# Substitutions in a minibinder against a Perkinsela helicase domain protein

A tryptophan followed directly by a proline marks a largely helical surface of the target, a helicase domain protein from Perkinsela sp. CCAP 1560/4. Aromatic and aliphatic side chains share this site with several acidic residues.

Target sequence: MENIRASLNDGNVKALGDAMAAFRTARQHNGLLTVDASCMKAAAGMVDDIDPRLFAELCSYCHPDDTFQCVVYGALNQCLPLLTYFLPALTSEAKAEVWPLFPILIEEKKYDVIHALRAEGIAPHRDDFTVWPLVVNAQFVELMQAMRGTNGRMNPLYVRPMVSYCETLLADASLSPERKSFTRTFLEAFQSDCAAIG

The binder is a 90-residue miniprotein that meets the target through its second and third helices.

Starting sequence: MSFKELYEEFKEKLKKELREKVKEVREKAEKGEISPLEKEESIIALIRDAKRELFLYPLKLMSRGFKDEYFANRKQFRKDFKDLDKLYDE

Backbone model:
């Protein structure tokens, strides 16, 4: 593992190949040898330089306990090979803990990562009001629908900041007609959720 | 230091700094130095940035040898993450 990490930190693809060969041989004697999430984070930073088959082999050596960290690093580094290898291996419980990534991913416009998460049924938490202005401003209709669910309603304690934000946004004379129309659609949905509670 | 001591120290420092920044934004808005929209966007962005830091810090501790402690406290991280929202109303 130490030679693999050093090769990744130096960005040295040839040294990585040599270190992987040595690690593969060592695994023949100790099949419990693993790499950790810090190695996978370093690999994500140079994924375009690594042979895809070698990258998949490296992923296969990762300890199962590091799966969640690898998903987070794959998402944050916009490394689809890392993300898509580990994302299906998450338990339902672990998938329920991924939602805090969405504000980061939307702000950084990592839509390919967002779509990969959505394909596994992972969405922003509907009670995370700090993501809603990002969803509104990006006009991200699919995320809005996923956050509301088929029968879900927002917790009214977390809806109120979003109603206030939408009302403040609509009062801004500089808002484009397209954004006003979209913001009204959001506001009407939030107000309906509030009225249904009572 | 233990995991709990490191995490709680980080969380309390983060919350203190967040309260100070939110108070400054509200004071500027009361003085008319920023618009109502600028106030709302600034407060929401400050809370969002704090949520990012509070999400990432336990993962950094996990890499420093606190793997078992990370998994044992996952529900508490989610609760603390949501509790930052309370500063919007304060």
């Amino acid at each position: 593992m130490e030679n693999i990490r050093a090769s990744l930190n130096d960005g040295n693809v040839k040294a990585l190949g040599d270190a992987m060969a040595a690690f593969r041989t060592a695994r023949q004697h100790n099949g419990l040898l693993t790499v950790d999430a810090s190695c996978m984070k370093a690999a994500a930073g140079m994924v375009d330089d690594i042979d895809p088959r070698l990258f998949a082999e490296l992923c296969s050596y990762c300890h199962p306990d590091d799966t969640f960290q690898c998903v987070v690093y794959g998402a944050l580094n916009q490394c689809l090979p890392l993300l898509t290898y580990f994302l299906p291996a998450l338990t339902s419980e672990a998938k329920a803990e991924v939602w805090p990534l969405f504000p980061i991913l939307i702000e950084e416009k990592k839509y390919d990562v967002i779509h990969a998460l959505r394909a596994e049924g992972i969405a922003p938490h509907r009670d995370d009001f700090t993501v809603w202005p990002l969803v509104v401003n990006a006009q991200f209709v699919e995320l809005m629908q996923a956050m509301r669910g088929t029968n879900g309603r927002m917790n009214p304690l977390y809806v109120r900041p979003m109603v206030s934000y939408c009302e403040t946004l609509l009062a801004d004379a500089s808002l484009s007609p397209e954004r006003k129309s979209f913001t009204r659609t959001f506001l009407e949905a939030f107000q309906s959720d509030c009225a249904a509670i009572g | 230091m233990s995991f709990k001591e490191l995490y709680e120290e980080f969380k309390e420092k983060l919350k203190k700094e967040l309260r100070e920044k939110v108070k400054e934004v509200r004071e500027k808005a009361e003085k008319g130095e920023i618009s109502p929209l600028e106030k709302e966007e600034s407060i929401i962005a400050l809370i969002r940035d704090a949520k990012r830091e509070l999400f990432l810090y336990p993962l950094k501790l996990m890499s420093r040898g606190f793997k078992d402690e990370y998994f044992a406290n996952r529900k508490q991280f989610r609760k603390d993450f949501k509790d930052l929202d309370k500063l919007y109303d304060e």

All structures and binding outcomes here are computer predictions, not measurements. Each round modifies the baseline, the best design so far, and is compared with it. Substitutions always refer to the binder.

## 1. F55R

F55R, in helix 2, is predicted to destabilize the complex severely. The phenylalanine lies against target F68, V72, P100 and L101, whereas the arginine variant cannot be placed reliably. This nonpolar patch probably offers little compensation for burying a charge.

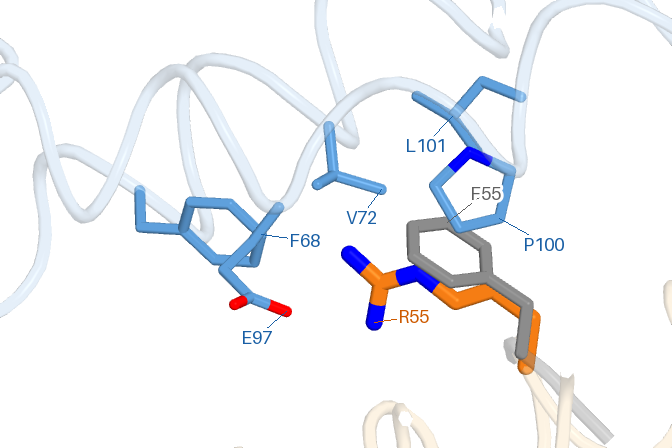
F55R, with the old side chain in gray, the new one in orange, and target F68, V72, E97, P100 and L101 in blue. In every panel, a dashed line is a polar contact in that particular model; the description keeps to bonds found in a majority of the models.

## 2. F55S

A large destabilization is also predicted for F55S, and the binding geometry is again uncertain. Serine is small and uncharged, so the two rounds together suggest that losing the hydrophobic ring is costly in itself.

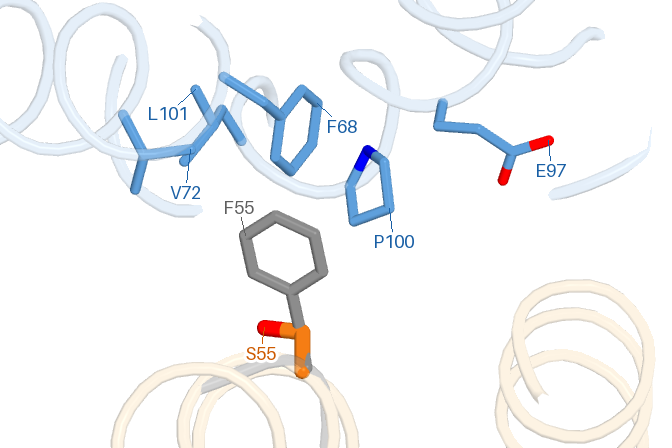
F55S, superimposed on the baseline pose, with target F68, V72, P100 and L101.

## 3. I47E

I47E, in helix 2, strongly destabilizes the modelled complex. Isoleucine rests on target T130, which glutamate only grazes, and binder I44 and R48 also lose their hold on T130. The branched hydrocarbon may support this whole cluster.

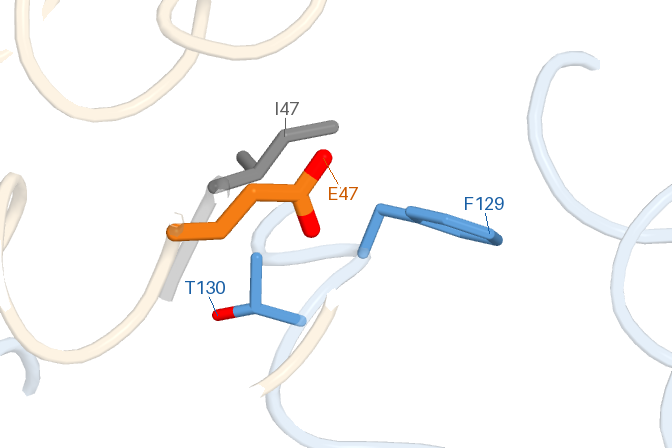
I47E beside target F129 and T130.

## 4. F81W

Predicted stability is essentially unchanged by F81W, in helix 3, and F81 stays. Either ring contacts target W99 and P100, so there appears to be room for the larger one. A new salt bridge from binder R74 to target E97 brings no evident benefit.

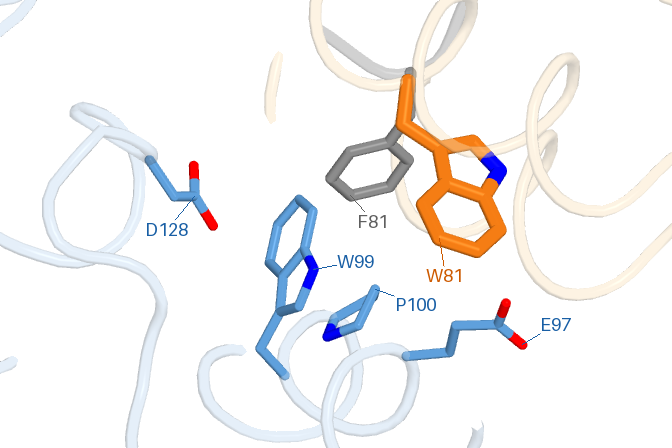
F81W with target E97, W99, P100 and D128.

## 5. I47R

With I47R, the complex is predicted to be greatly destabilized. Arginine merely brushes target F129 and T130, while binder R48, D85 and Y88 lose packing against target T130, F129 and P161, respectively. Since both charges fare poorly, position 47 probably needs a compact nonpolar side chain.

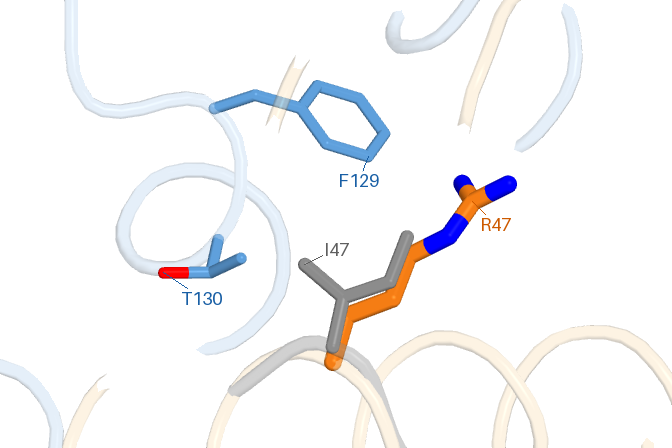
I47R beside target F129 and T130.

## 6. E53Q/S63D

E53Q/S63D, both in helix 2, is predicted to stabilize the complex and becomes the baseline. Binder D63 retains serine's hydrogen bond to target Q69 and adds one to Y73, whose hydroxyl suits a carboxylate partner. Position 53 makes no consistent target contact in either form, and binder D49 no longer sits near the like-charged target E107. The added bond may help, but neither substitution is tested alone.

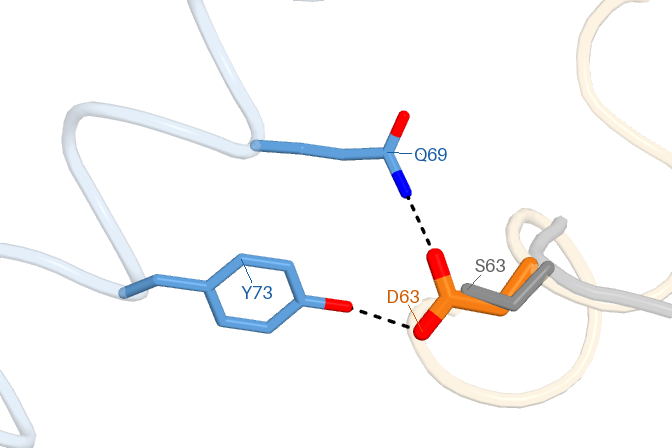
S63D with target Q69 and Y73.

## 7. R48E/D63N

R48E/D63N is expected to destabilize the complex sharply, and no dependable bound arrangement emerges. In the baseline, R48 lies against target P103, T130 and L134, pairs with E107 and hydrogen-bonds to the T130 backbone. Reversing its charge plausibly repels E107, although D63N could also disturb the bonds to target Q69 and Y73.

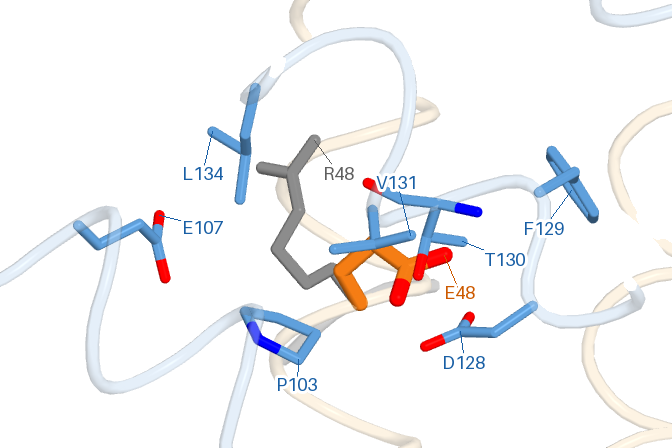
R48E, superimposed on the baseline pose, with target P103, E107, T130 and L134.

## 8. K51F/F55Y

Marked destabilization is predicted for K51F/F55Y. Binder F51 still touches target T130 but cannot form lysine's salt bridge to D128. Binder Y55 keeps target P100 and L101, loses V72 and hydrogen-bonds to the E97 backbone. The cost could come from the missing charge pair, a hydroxyl in a nonpolar patch, or both.

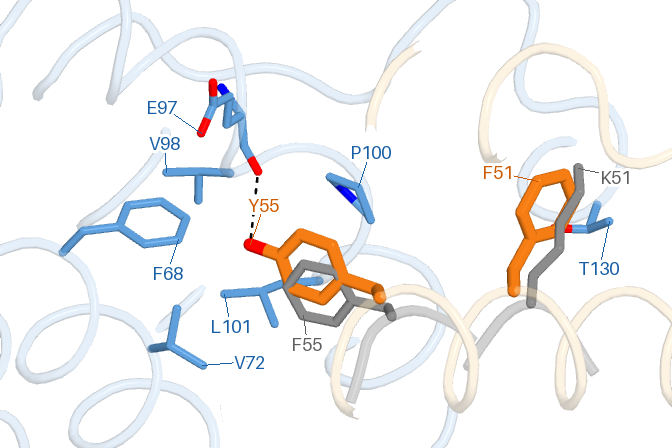
K51F/F55Y with target V72, E97, P100, L101 and T130.

## 9. E40Y/R74H

E40Y/R74H destabilizes the predicted complex. Position 40 exchanges target T168 for P133, P161 and Y165, and binder H74 settles against target E97, which arginine scarcely reached. Binder L37 shifts from target L169 and D172 toward Y165, which binder I44 loses. The new ring may displace useful packing, though its effect is not isolated.

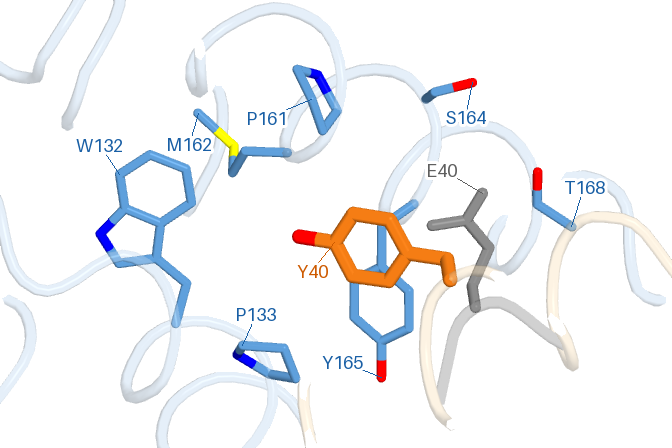
E40Y among target P133, P161, Y165 and T168.

## 10. I44Y/F55V

The computed effect of I44Y/F55V is a large destabilization. Binder Y44 adds target F129 to isoleucine's contacts with T130, P133 and Y165, but binder R48 loses its backbone bond to T130. Binder V55 reaches target P100 and I104, giving up V72 and L101. Crowding at 44 and underfilling at 55 are both plausible.

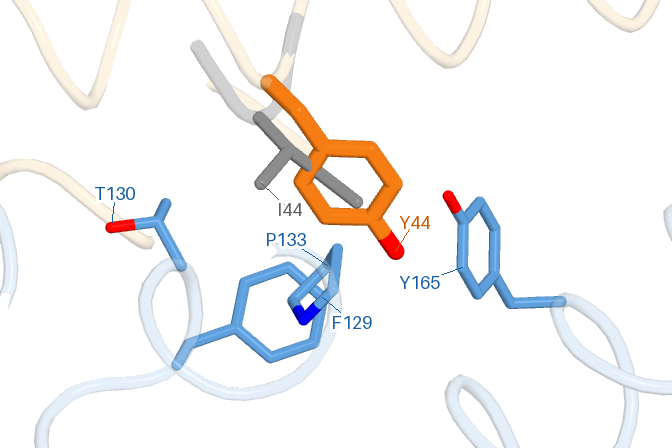
I44Y with target F129, T130, P133 and Y165.

## 11. I44V/Y88W

I44V/Y88W is predicted to destabilize the complex. The shorter valine retains target T130 but loses P133 and Y165, while tryptophan, like tyrosine, covers target F129 and P161. This points tentatively to lost reach at 44, although a salt bridge from binder D89 to target R160 also disappears.

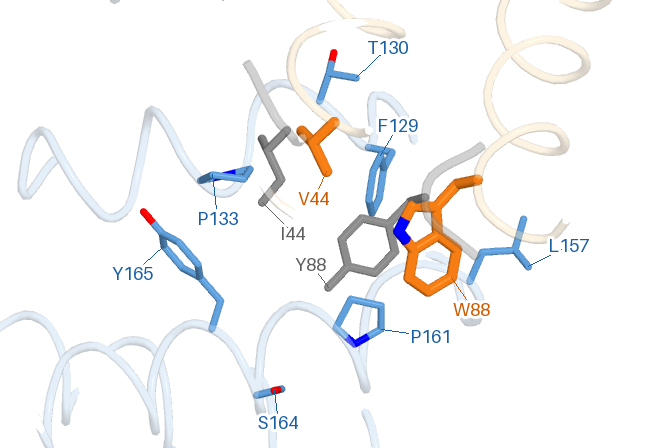
I44V/Y88W with target F129, T130, P133, P161 and Y165.

## 12. D68K

D68K, in helix 3, leaves predicted stability about the same and is not retained. Neither side chain engages the target steadily, which probably explains why the charge reversal is tolerated.

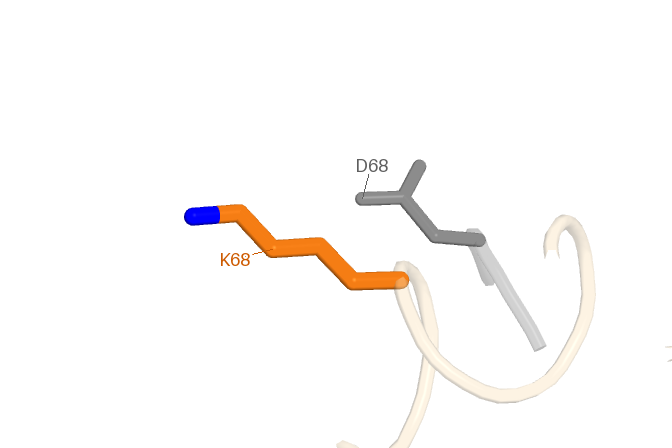
D68K, with no target residue near enough to draw.

## 13. P58G

P58G is predicted to stabilize the complex and joins the baseline. Neither residue makes a lasting target contact. Elsewhere, binder K51 gains a hydrogen bond to target T130, and binder M62 and F71 meet target F68. Binder F55, L59 and F81 lose contact with target V72, F68 and P100, respectively. Proline interrupts helical hydrogen bonding, so its removal may let helix 2 settle more favorably.

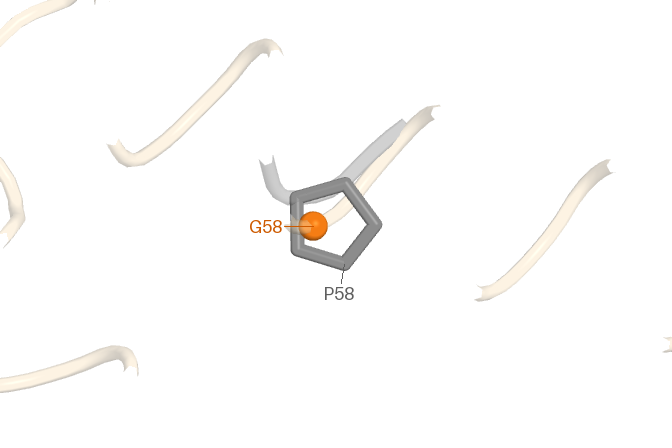
P58G, with no target residue within drawing range.

## 14. R52G

R52G has little effect on modelled stability, so arginine remains. Glycine gives up packing against target I104 and a salt bridge to E108, while binder L56 picks up I104. That replacement may compensate, or the salt bridge may contribute little.

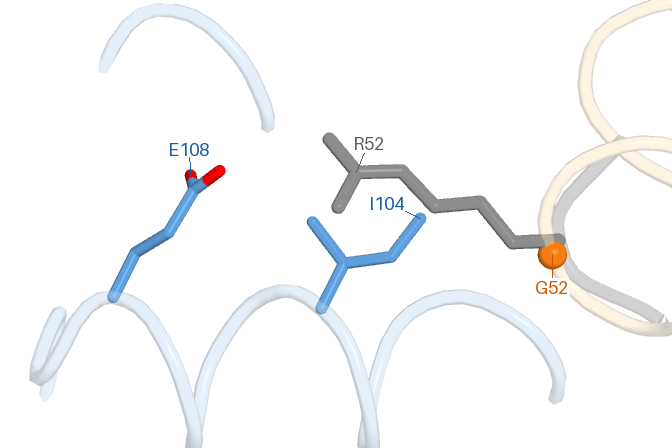
R52G with target I104 and E108.

## 15. K51E

Destabilization is predicted for K51E. The hydrogen bond to target T130 survives, but the salt bridge to D128 gives way to two neighboring negative charges. Together with round 8, this suggests that position 51 benefits from a positive charge.

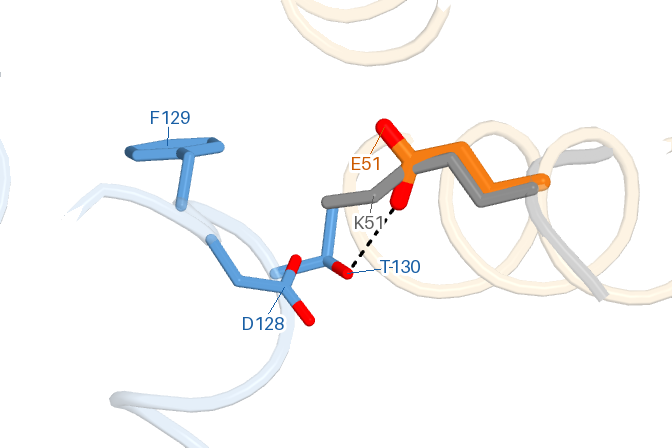
K51E beside target D128, F129 and T130.

## 16. D63H

D63H heavily destabilizes the computed complex. Histidine preserves the hydrogen bond to target Y73 and adds contact with S38, yet binder Y70 loses target F68, and binder F77 loses W99 and P100. The bulkier ring may shift the binder, but the local contacts do not explain so large an effect.

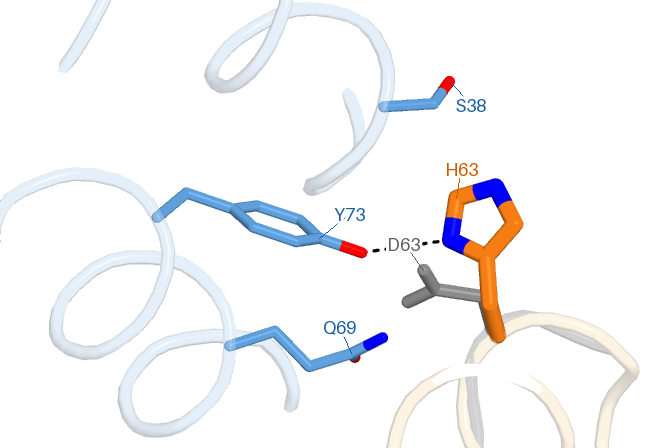
D63H with target S38, Q69 and Y73.

## 17. D85K

D85K, in helix 3, is expected to destabilize the complex. Lysine still lies against target F129 and Y158 but lacks aspartate's hydrogen bonds to the F129 backbone and to Y158. The position probably calls for an acceptor, a role lysine's ammonium group cannot fill.

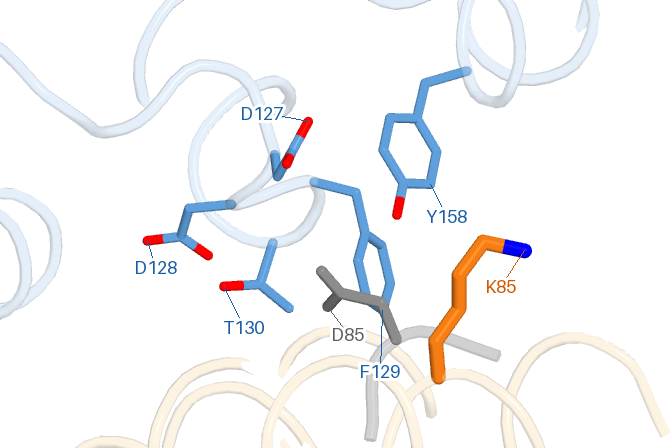
D85K with target D127, D128, F129 and Y158.

## 18. Y70F

Y70F, in helix 3, is predicted to be roughly neutral and is not adopted. Both rings contact target F68, suggesting that the hydroxyl is dispensable. Binder D85 loses its hydrogen bond to target Y158 without apparent cost.

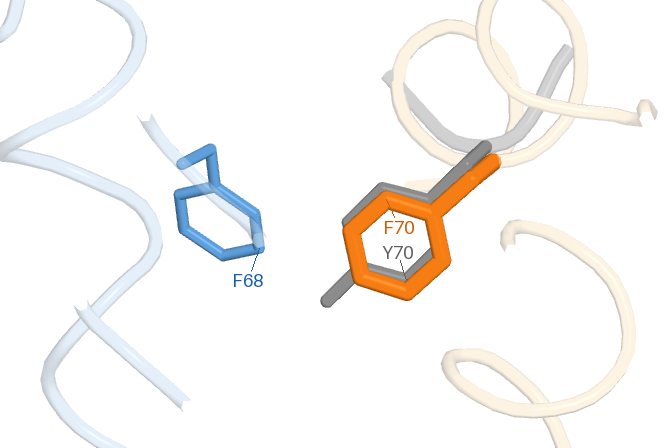
Y70F beside target F68.

## What the target wants from a binder

The best design carries E53Q/P58G/S63D and is predicted to form a far more stable complex than the starting design, with a confidently modelled interface.

Final sequence: MSFKELYEEFKEKLKKELREKVKEVREKAEKGEISPLEKEESIIALIRDAKRQLFLYGLKLMDRGFKDEYFANRKQFRKDFKDLDKLYDE

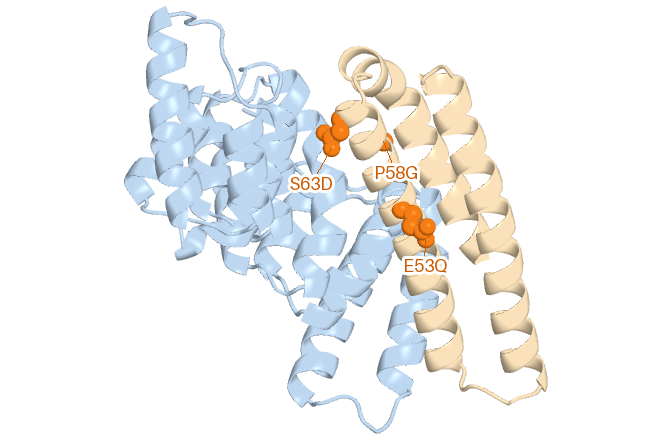
The final complex, with the target in pale blue, the binder in pale orange and the substituted side chains as orange spheres.

Along helix 2, the predictions favor phenylalanine at 55 against target P100, L101 and I104, and isoleucine at 47 against T130. Isoleucine also appears suited to position 44, spanning target T130, P133 and Y165, although that evidence comes from paired substitutions. Helix 3 supplies aromatic rings at 70 and 71 for target F68, at 77 and 81 for W99, and at 88 for F129 and P161. Positions 70 and 81 each tolerate the alternative ring tried.

Around these contacts, the predictions favor lysine at 51 facing target D128, probably arginine at 48 facing E107, and aspartates at 63 and 85 to accept hydrogen bonds from target Y73 and the F129 backbone. The charges at 52 and 68 appear to matter little, and glycine is preferred to proline at 58 even without direct contact.

The models argue against charge at 47, small or charged residues at 55, histidine at 63 and charge reversal at 51 or 85. They also suggest caution with large rings at 40 and 44, where new contacts come alongside the loss of existing ones.